The target is the NlpC/P60 domain of the probable endopeptidase NlpC homolog from Haemophilus influenzae.

Target sequence: LMGDKALASVYNEWVGTRYRMGGTTKRGIDCSAFMQTTFSEVFGIELPRSTAEQRHLGRKINKSELKKGDLVFFRKNNHVGVYIGNNQFMHASTGQGVTISSLDEKYWARTYTQSRRIM

Starting nanobody, numbered sequentially along the chain: EVQLVESGGRLVRTGGSLRLSCAASGRSISDFPMGWFRQAPGKEREVVAAISWGGDLTWHADFVKGRFTISRDNAKNTVYLQMNSLKPEDTAVYYCAASNVLRRRRKYDYWGQGTQVTVSS

The predicted pose of the binder on its target:
Amino acid sequence: LMGDKALASVYNEWVGTRYRMGGTTKRGIDCSAFMQTTFSEVFGIELPRSTAEQRHLGRKINKSELKKGDLVFFRKNNHVGVYIGNNQFMHASTGQGVTISSLDEKYWARTYTQSRRIM
Amino acid sequence: EVQLVESGGRLVRTGGSLRLSCAASGRSISDFPMGWFRQAPGKEREVVAAISWGGDLTWHADFVKGRFTISRDNAKNTVYLQMNSLKPEDTAVYYCAASNVLRRRRKYDYWGQGTQVTVSS
Repeated sequence: LMGDKALASVYNEWVGTRYRMGGTTKRGIDCSAFMQTTFSEVFGIELPRSTAEQRHLGRKINKSELKKGDLVFFRKNNHVGVYIGNNQFMHASTGQGVTISSLDEKYWARTYTQSRRIM
Repeated sequence: EVQLVESGGRLVRTGGSLRLSCAASGRSISDFPMGWFRQAPGKEREVVAAISWGGDLTWHADFVKGRFTISRDNAKNTVYLQMNSLKPEDTAVYYCAASNVLRRRRKYDYWGQGTQVTVSS
């Protein structure tokens, strides 16, 4: 599904963790903190804490040119996830916790804002 | 335990290219996120590039993007940094490092001794 052992390991460890604004742990985590956790575990690097900071990282990428590891933003840059291939992204969803969602799903397609490549 | 030994650092002219190598022993590099760091005299050490454990996802700092490429060869247990379009400000000691993925607050725990890169005008 994911194709990268490190990304898959993050997902398997965190899937189902509930969303909590400001949260940074297994007891609850928000979208930008989950990106911090993901990049720390995958690469050992630190991303900025907030979505507001993360939305400016790297360079802008057209949706059609997404590659694994690109950041994807939704809801006017207020929500962030990481692209994992096959039109899917991994994120801490407000409704479902840490999960995989599709860019083809109506809600995510409609609220898509931009993508950023920091890799 | 993993031991890391960097090589390939030398004097090159501005605009030149250089490939650094990081030979690992004791453990497979596929067990670790790996990174290249650099430290110039009087400056803090900074991350240059990183590569995911178990995969080929890479990250590069903005100041080297488009010029440097991290890669790995699992068969040789070696990580590389290809450095192109070198500038005098790239002059630094370059370090290879590996991170322990089992901790939430990940730091690079294993470090090589470094290899000097000097870029002359």

Nothing here is measured; all structures and effects on binding are computed predictions.

Suppose S99N+R106Y enters the binder: what happens to binding? It is predicted to weaken. Ser99 and Arg106, both in CDR3, only graze target Gly44 and Ser40, respectively, yet with asparagine and tyrosine the candidate has no reliable placement. Such light contacts do not explain the loss. The starting design remains the baseline.

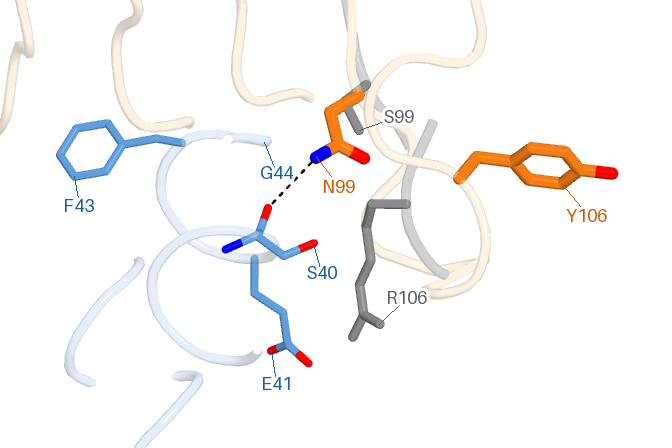
S99N+R106Y near target Ser40 and Gly44, with old side chains gray, new ones orange and target residues blue. The close-ups each come from a single predicted structure, whose polar contacts are dashed; only those that persist from model to model count as bonds in the text.

Does P33V+D109E make a better, worse or equivalent binder? Slightly better, by prediction. In CDR1, valine rests against target Val42 and Phe43 as proline does, a nonpolar match, while CDR3 position 109 makes no lasting contact either way. Binder Val47 gains contact with target Ile45, and binder Trp53 loses a hydrogen bond to the target's Glu41 backbone. Both substitutions enter the baseline.

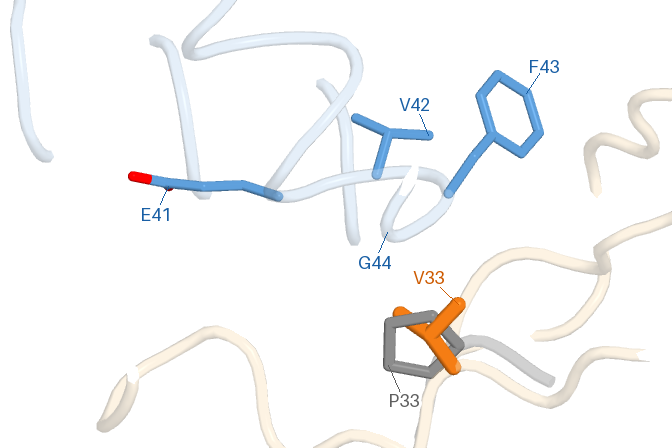
P33V beside target Val42 and Phe43.

What is your best estimate: does L57Y+W59L+K107Q strengthen, weaken or preserve binding? It weakens it greatly, by this estimate. In CDR2, Leu57 meets target Asp4, Leu7 and Phe43, while Trp59 covers target Phe43, Ile45, Ile118 and Met119 and hydrogen-bonds to the Ile118 backbone. No convincing complex survives. Since CDR3 Lys107 has no stable contact, reshaping that hydrophobic pair is the likelier cause. The baseline stands.

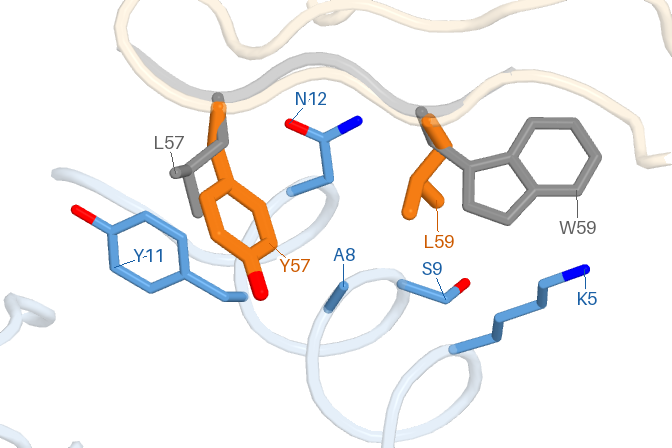
L57Y+W59L, with the old binder laid onto the new pose, near target Lys5, Ser9 and Tyr11.

Can you assess whether T58S+S99K makes this a better or a worse binder? A far better one, as modelled. CDR2 position 58 brushes target Phe43 and Met119 before and after. In CDR3, Lys99 lies against target Gly44, where the baseline's serine holds no steady contact. The longer side chain plausibly supplies the reach, and both substitutions are carried forward.

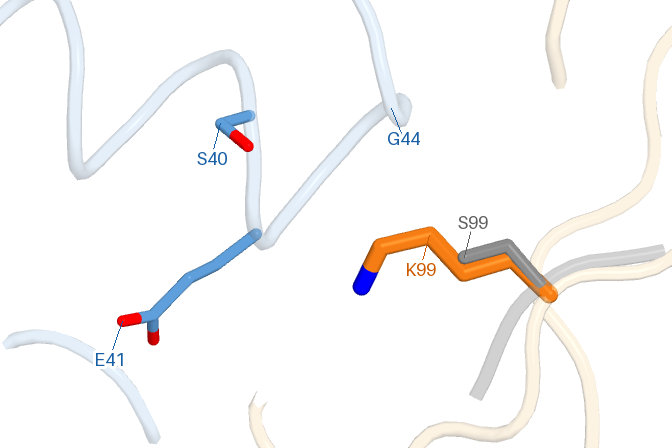
S99K beside target Ser40, Glu41 and Gly44.

R104G+K107R: keep or toss, binding-wise? Either; predicted binding is about the same. CDR3 Arg104 gives up its salt bridge to target Glu13, the glycine just skims target Glu41, and position 107 stays unengaged. Binder Arg105 now pairs with Glu41, perhaps compensating, although binder Trp59 loses its hydrogen bond and its contact with target Met119. The baseline is unchanged.

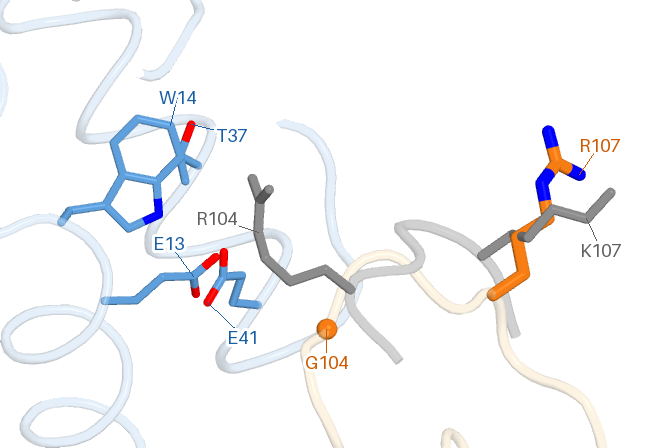
R104G+K107R near target Glu13 and Glu41.

In what direction, if any, does V33M+W59V+R104S move binding? Sharply downward, in the prediction. Methionine lengthens the side chain facing target Val42 and Phe43, valine removes the broad ring over target Phe43, Ile45 and Met119, and serine cannot form the salt bridge to target Glu13. The candidate cannot be placed with confidence, and blame cannot be apportioned. We discard it.

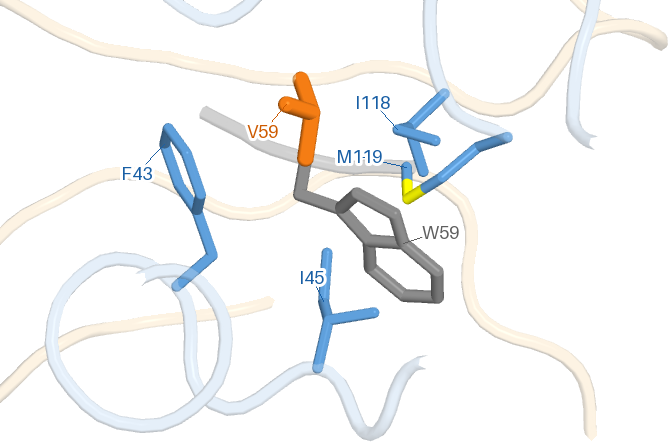
W59V beside target Phe43, Ile45, Ile118 and Met119.

Suppose we introduce A50I+R106K: what becomes of binding? It probably weakens a great deal. In the baseline, CDR2 Ala50 sits against target Phe43, and CDR3 Arg106 forms a salt bridge with target Glu46. Lysine keeps that charge, so crowding by isoleucine is a reasonable suspicion, though there is no dependable structure to confirm it. Neither is kept.

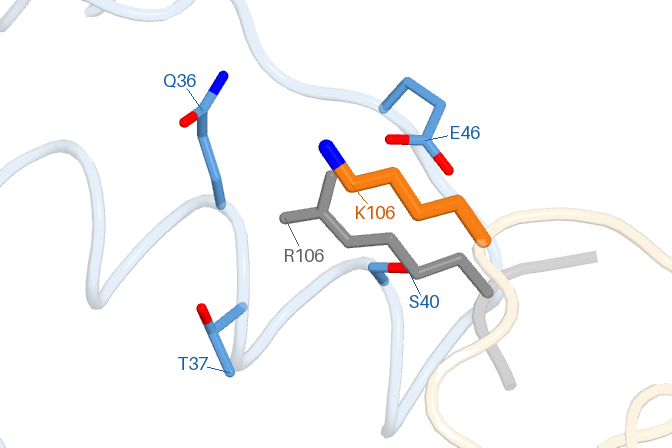
R106K near target Ser40 and Glu46.

How do you rate I51Y+W53E+L57Q: better, worse or equivalent? Far worse, as computed, with no settled binding mode. Within CDR2, Ile51 has no regular partner, but Trp53 leans on target Lys5 and Ala6, and Leu57 touches target Asp4, Leu7, Phe43, Lys68 and Met119. Making both polar probably sacrifices hydrophobic burial. The baseline holds.

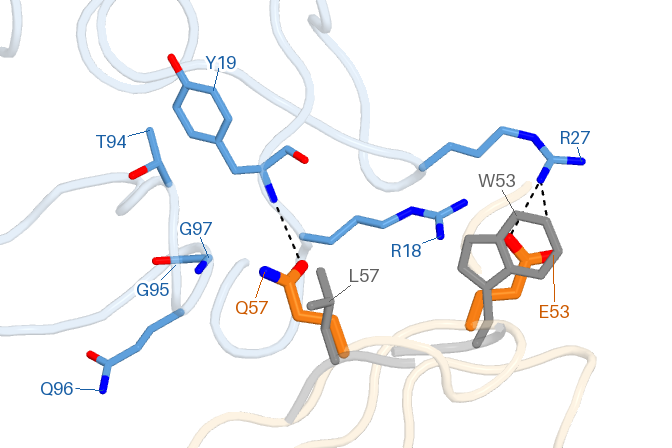
W53E+L57Q, with the old binder laid onto the new pose, near target Arg18, Tyr19 and Gln96.

Would you expect S52Y+W59L+R104H to strengthen, weaken or preserve binding? It weakens it severely, by this estimate. CDR2 Ser52 lies at the edge of contact with target Asp4, Ala6, Val42 and Phe43, where tyrosine may not fit. The binder also surrenders the Trp59 ring and the Arg104 side chain that pairs with target Glu13. Its position becomes uncertain, and all three substitutions are dropped.

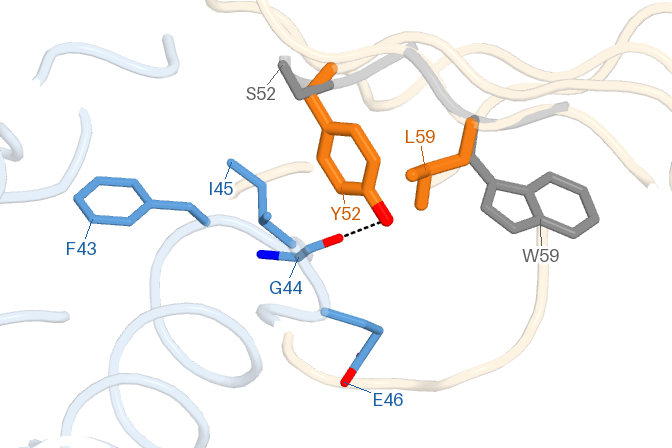
S52Y+W59L, with the old binder laid onto the new pose, near target Phe43 through Glu46.

Does S58T+R104H turn this into a better or a worse binder? Neither; it is predicted to stay comparable. Threonine grazes target Phe43 and Met119 just as serine does. His104 lets go of target Glu13, while binder Arg106 gains hydrogen bonds to target Ser40 and the Gln36 backbone. Again the Glu13 salt bridge looks dispensable. We stay with the baseline.

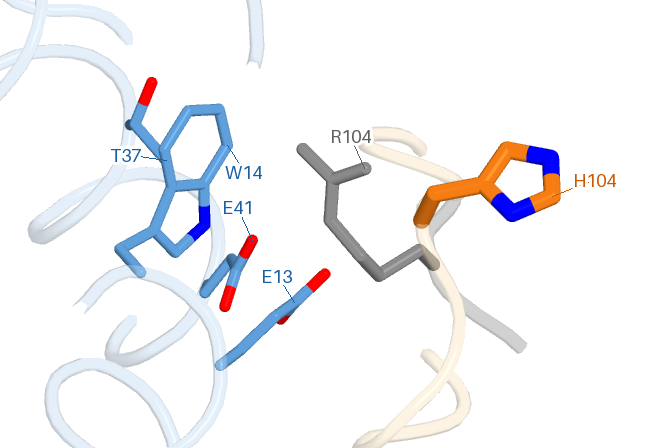
R104H near target Glu13, Trp14 and Glu41.

Keep or toss S58T+E109D? Either, since computed binding hardly moves. Both restore starting residues: position 58 keeps its faint contacts, and 109 still has no steady partner. Binder Asp56 shifts from target Asp4 toward Leu1 and Met2. Because undoing T58S appears to cost little, S99K probably accounts for the earlier gain. The baseline retains Ser58 and Glu109.

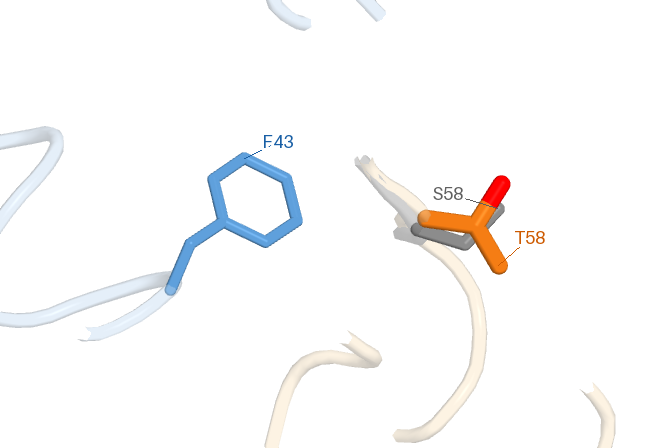
S58T beside target Phe43.

Which way, if any, does S58F+R106H move binding? Downward, as modelled. Despite its size, Phe58 still only brushes target Phe43 and Met119. His106 trades the salt bridge with target Glu46 for contact and a hydrogen bond with target Ser40, and binder Arg104 comes near the like-charged target Lys26. Poorer electrostatics may contribute. The candidate is set aside.

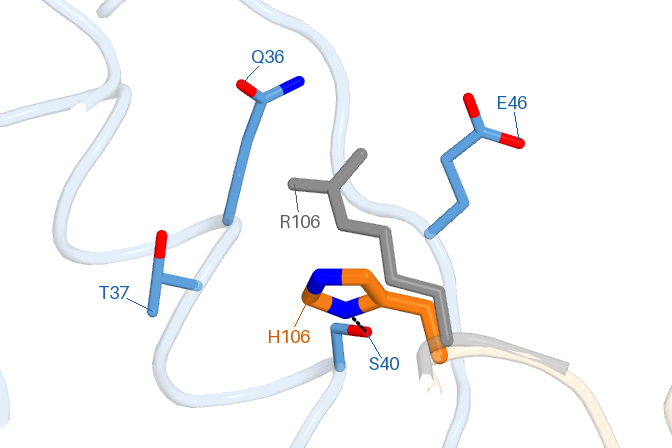
R106H near target Ser40 and Glu46.

Suppose the binder receives G54S+V101A+K107R: what happens? Binding likely improves, and by a lot. CDR2 Ser54 lightly touches target Lys5 and Ala6, where glycine has no lasting contact, and binder Lys99 gains a hydrogen bond to the target's Glu41 backbone. CDR3 positions 101 and 107 remain unengaged. These modest changes hardly explain so large a gain, though altered loop conformations might. All three join the baseline.

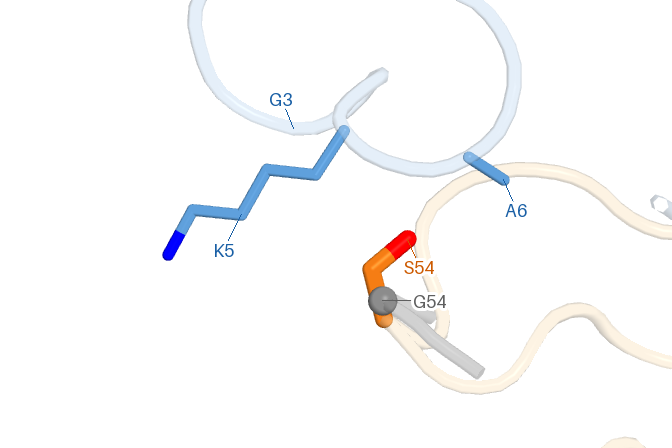
G54S beside target Gly3, Lys5 and Ala6.

Is S58Y+Y108I better, worse or equivalent? Far worse, by prediction, with no trustworthy placement. Ser58 is marginal to the interface, but CDR3 Tyr108 lies against target Gly44 and hydrogen-bonds to the target's Phe43 backbone. Isoleucine offers neither ring nor hydroxyl, which may be the trouble, although bulk at 58 could also hurt. Neither goes forward.

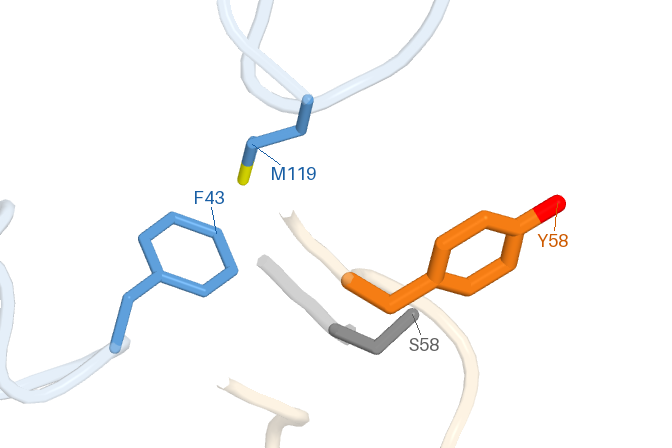
S58Y near target Phe43 and Met119.

What is your estimate for L57I+R104N: is binding strengthened, weakened or preserved? Greatly weakened, by this estimate, and the complex is left ill-defined. Binder Leu57 nestles among target Leu7, Phe43 and Met119. Other candidates tolerate losing Arg104's salt bridge, so suspicion falls on isoleucine, whose branch near the backbone may spoil the fit. The baseline stays.

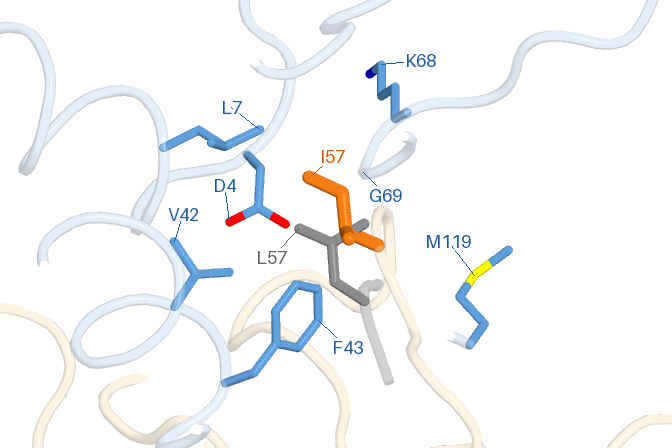
L57I among target Leu7, Phe43 and Met119.

Can you judge whether D56G+L57W gives a better or a worse binder? A much worse one, as computed. CDR2 Asp56 touches the like-charged target Asp4, so removing it sounds attractive. But glycine may loosen the loop, and tryptophan may overfill the space that Leu57 occupies. No reliable arrangement emerges to separate these explanations, and we keep the baseline.

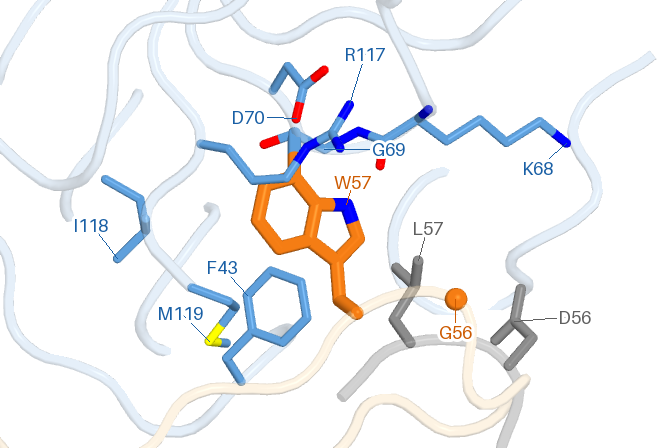
D56G+L57W near target Phe43, Lys68 and Met119.

W53L+R104G: keep or toss? Toss; predicted binding worsens greatly. Leu53 retains contact with target Lys5 but loses Ala6, and Gly104 leaves target Glu13. Binder Trp59 loses its backbone hydrogen bond, and gains such as a bond from binder Ser52 to target Asp4 do not rescue the candidate. Since R104G is tolerated earlier, the missing Trp53 ring is the likelier cause.

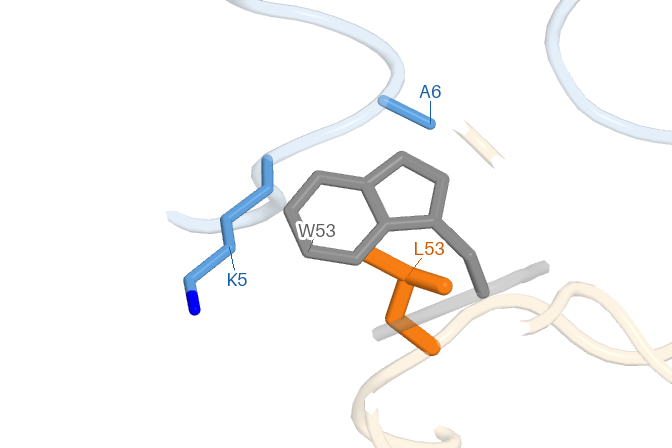
W53L beside target Lys5 and Ala6.

In what direction, if any, does V33S+S58V+K99N take binding? Steeply downward, in the prediction, with no credible binding mode. Serine puts a polar group where binder Val33 meets target Val42 and Phe43, and asparagine shortens the side chain that reaches target Glu41 and Gly44. Either could matter, and the peripheral Val58 is not cleared. None is adopted.

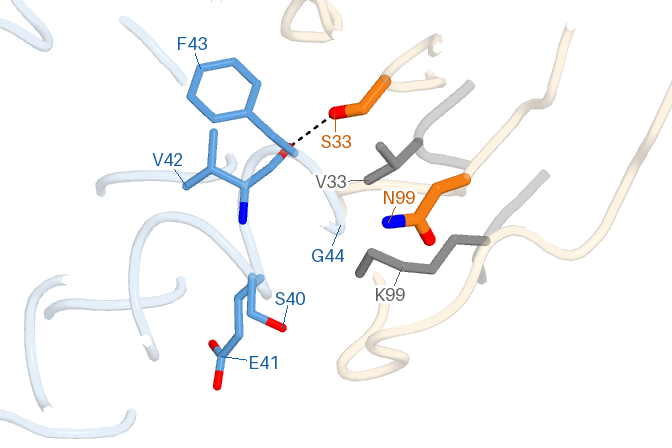
V33S+K99N near target Glu41 through Gly44.

Suppose we make W59V+K99N: what happens to binding? It probably weakens greatly. Val59 still touches target Phe43 and Met119 but loses Ile45 and the hydrogen bond to Ile118. Asn99 merely skims target Ser40 and Gly44, without the Glu41 bond. New contacts from binder Val47, Ser54 and Asp56 apparently cannot make up for this, so the baseline stands.

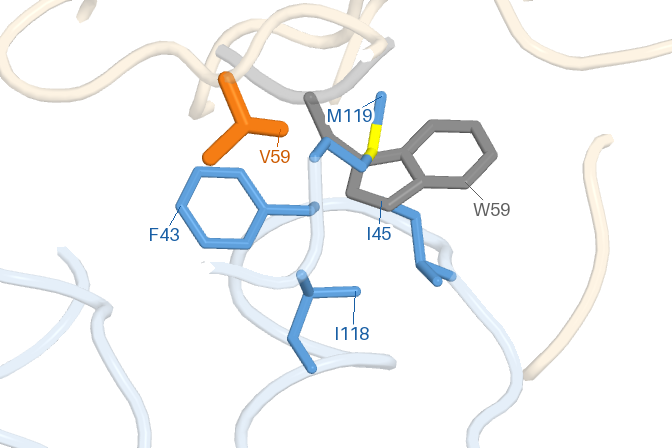
W59V against target Phe43, Ile45, Ile118 and Met119.

The best design carries P33V+G54S+T58S+S99K+V101A+K107R+D109E. It has a confidently modelled interface and is predicted to bind far better than the start.

Final sequence: EVQLVESGGRLVRTGGSLRLSCAASGRSISDFVMGWFRQAPGKEREVVAAISWSGDLSWHADFVKGRFTISRDNAKNTVYLQMNSLKPEDTAVYYCAAKNALRRRRRYEYWGQGTQVTVSS

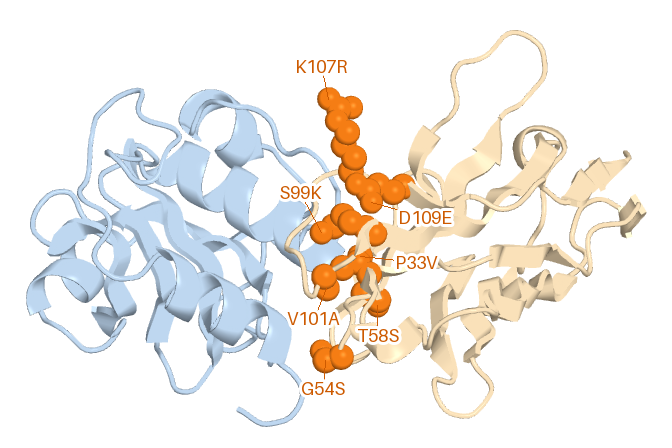
The final complex, with the target pale blue, the binder pale orange and side chains that differ from the start as orange spheres.

So what does this target want? The predictions favor a closely fitted hydrophobic surface around its Phe43 and the nearby Leu7, Val42, Ile45 and Met119. The binder supplies this with compact Val33, small Ala50, leucine at 57 and tryptophan at 59, while Trp53 covers target Lys5 and Ala6. They also favor hydrogen bonds to the target's backbone: from binder Trp59 and framework Lys65 to Ile118, from Tyr108 to Phe43, and from the long Lys99 to Glu41. Binder Ser54, Ala101 and Arg107 earn their place only as a group.

The predictions tolerate conservative swaps at binder positions 58 and 109 and, in some candidates, loss of the Arg104 salt bridge. They disfavor candidates that remove the aromatic rings at 53, 59 or 108, replace Leu57, put asparagine at 99, or add much bulk at 50, 52 or 58. Because every candidate combines substitutions, each of these preferences remains an inference.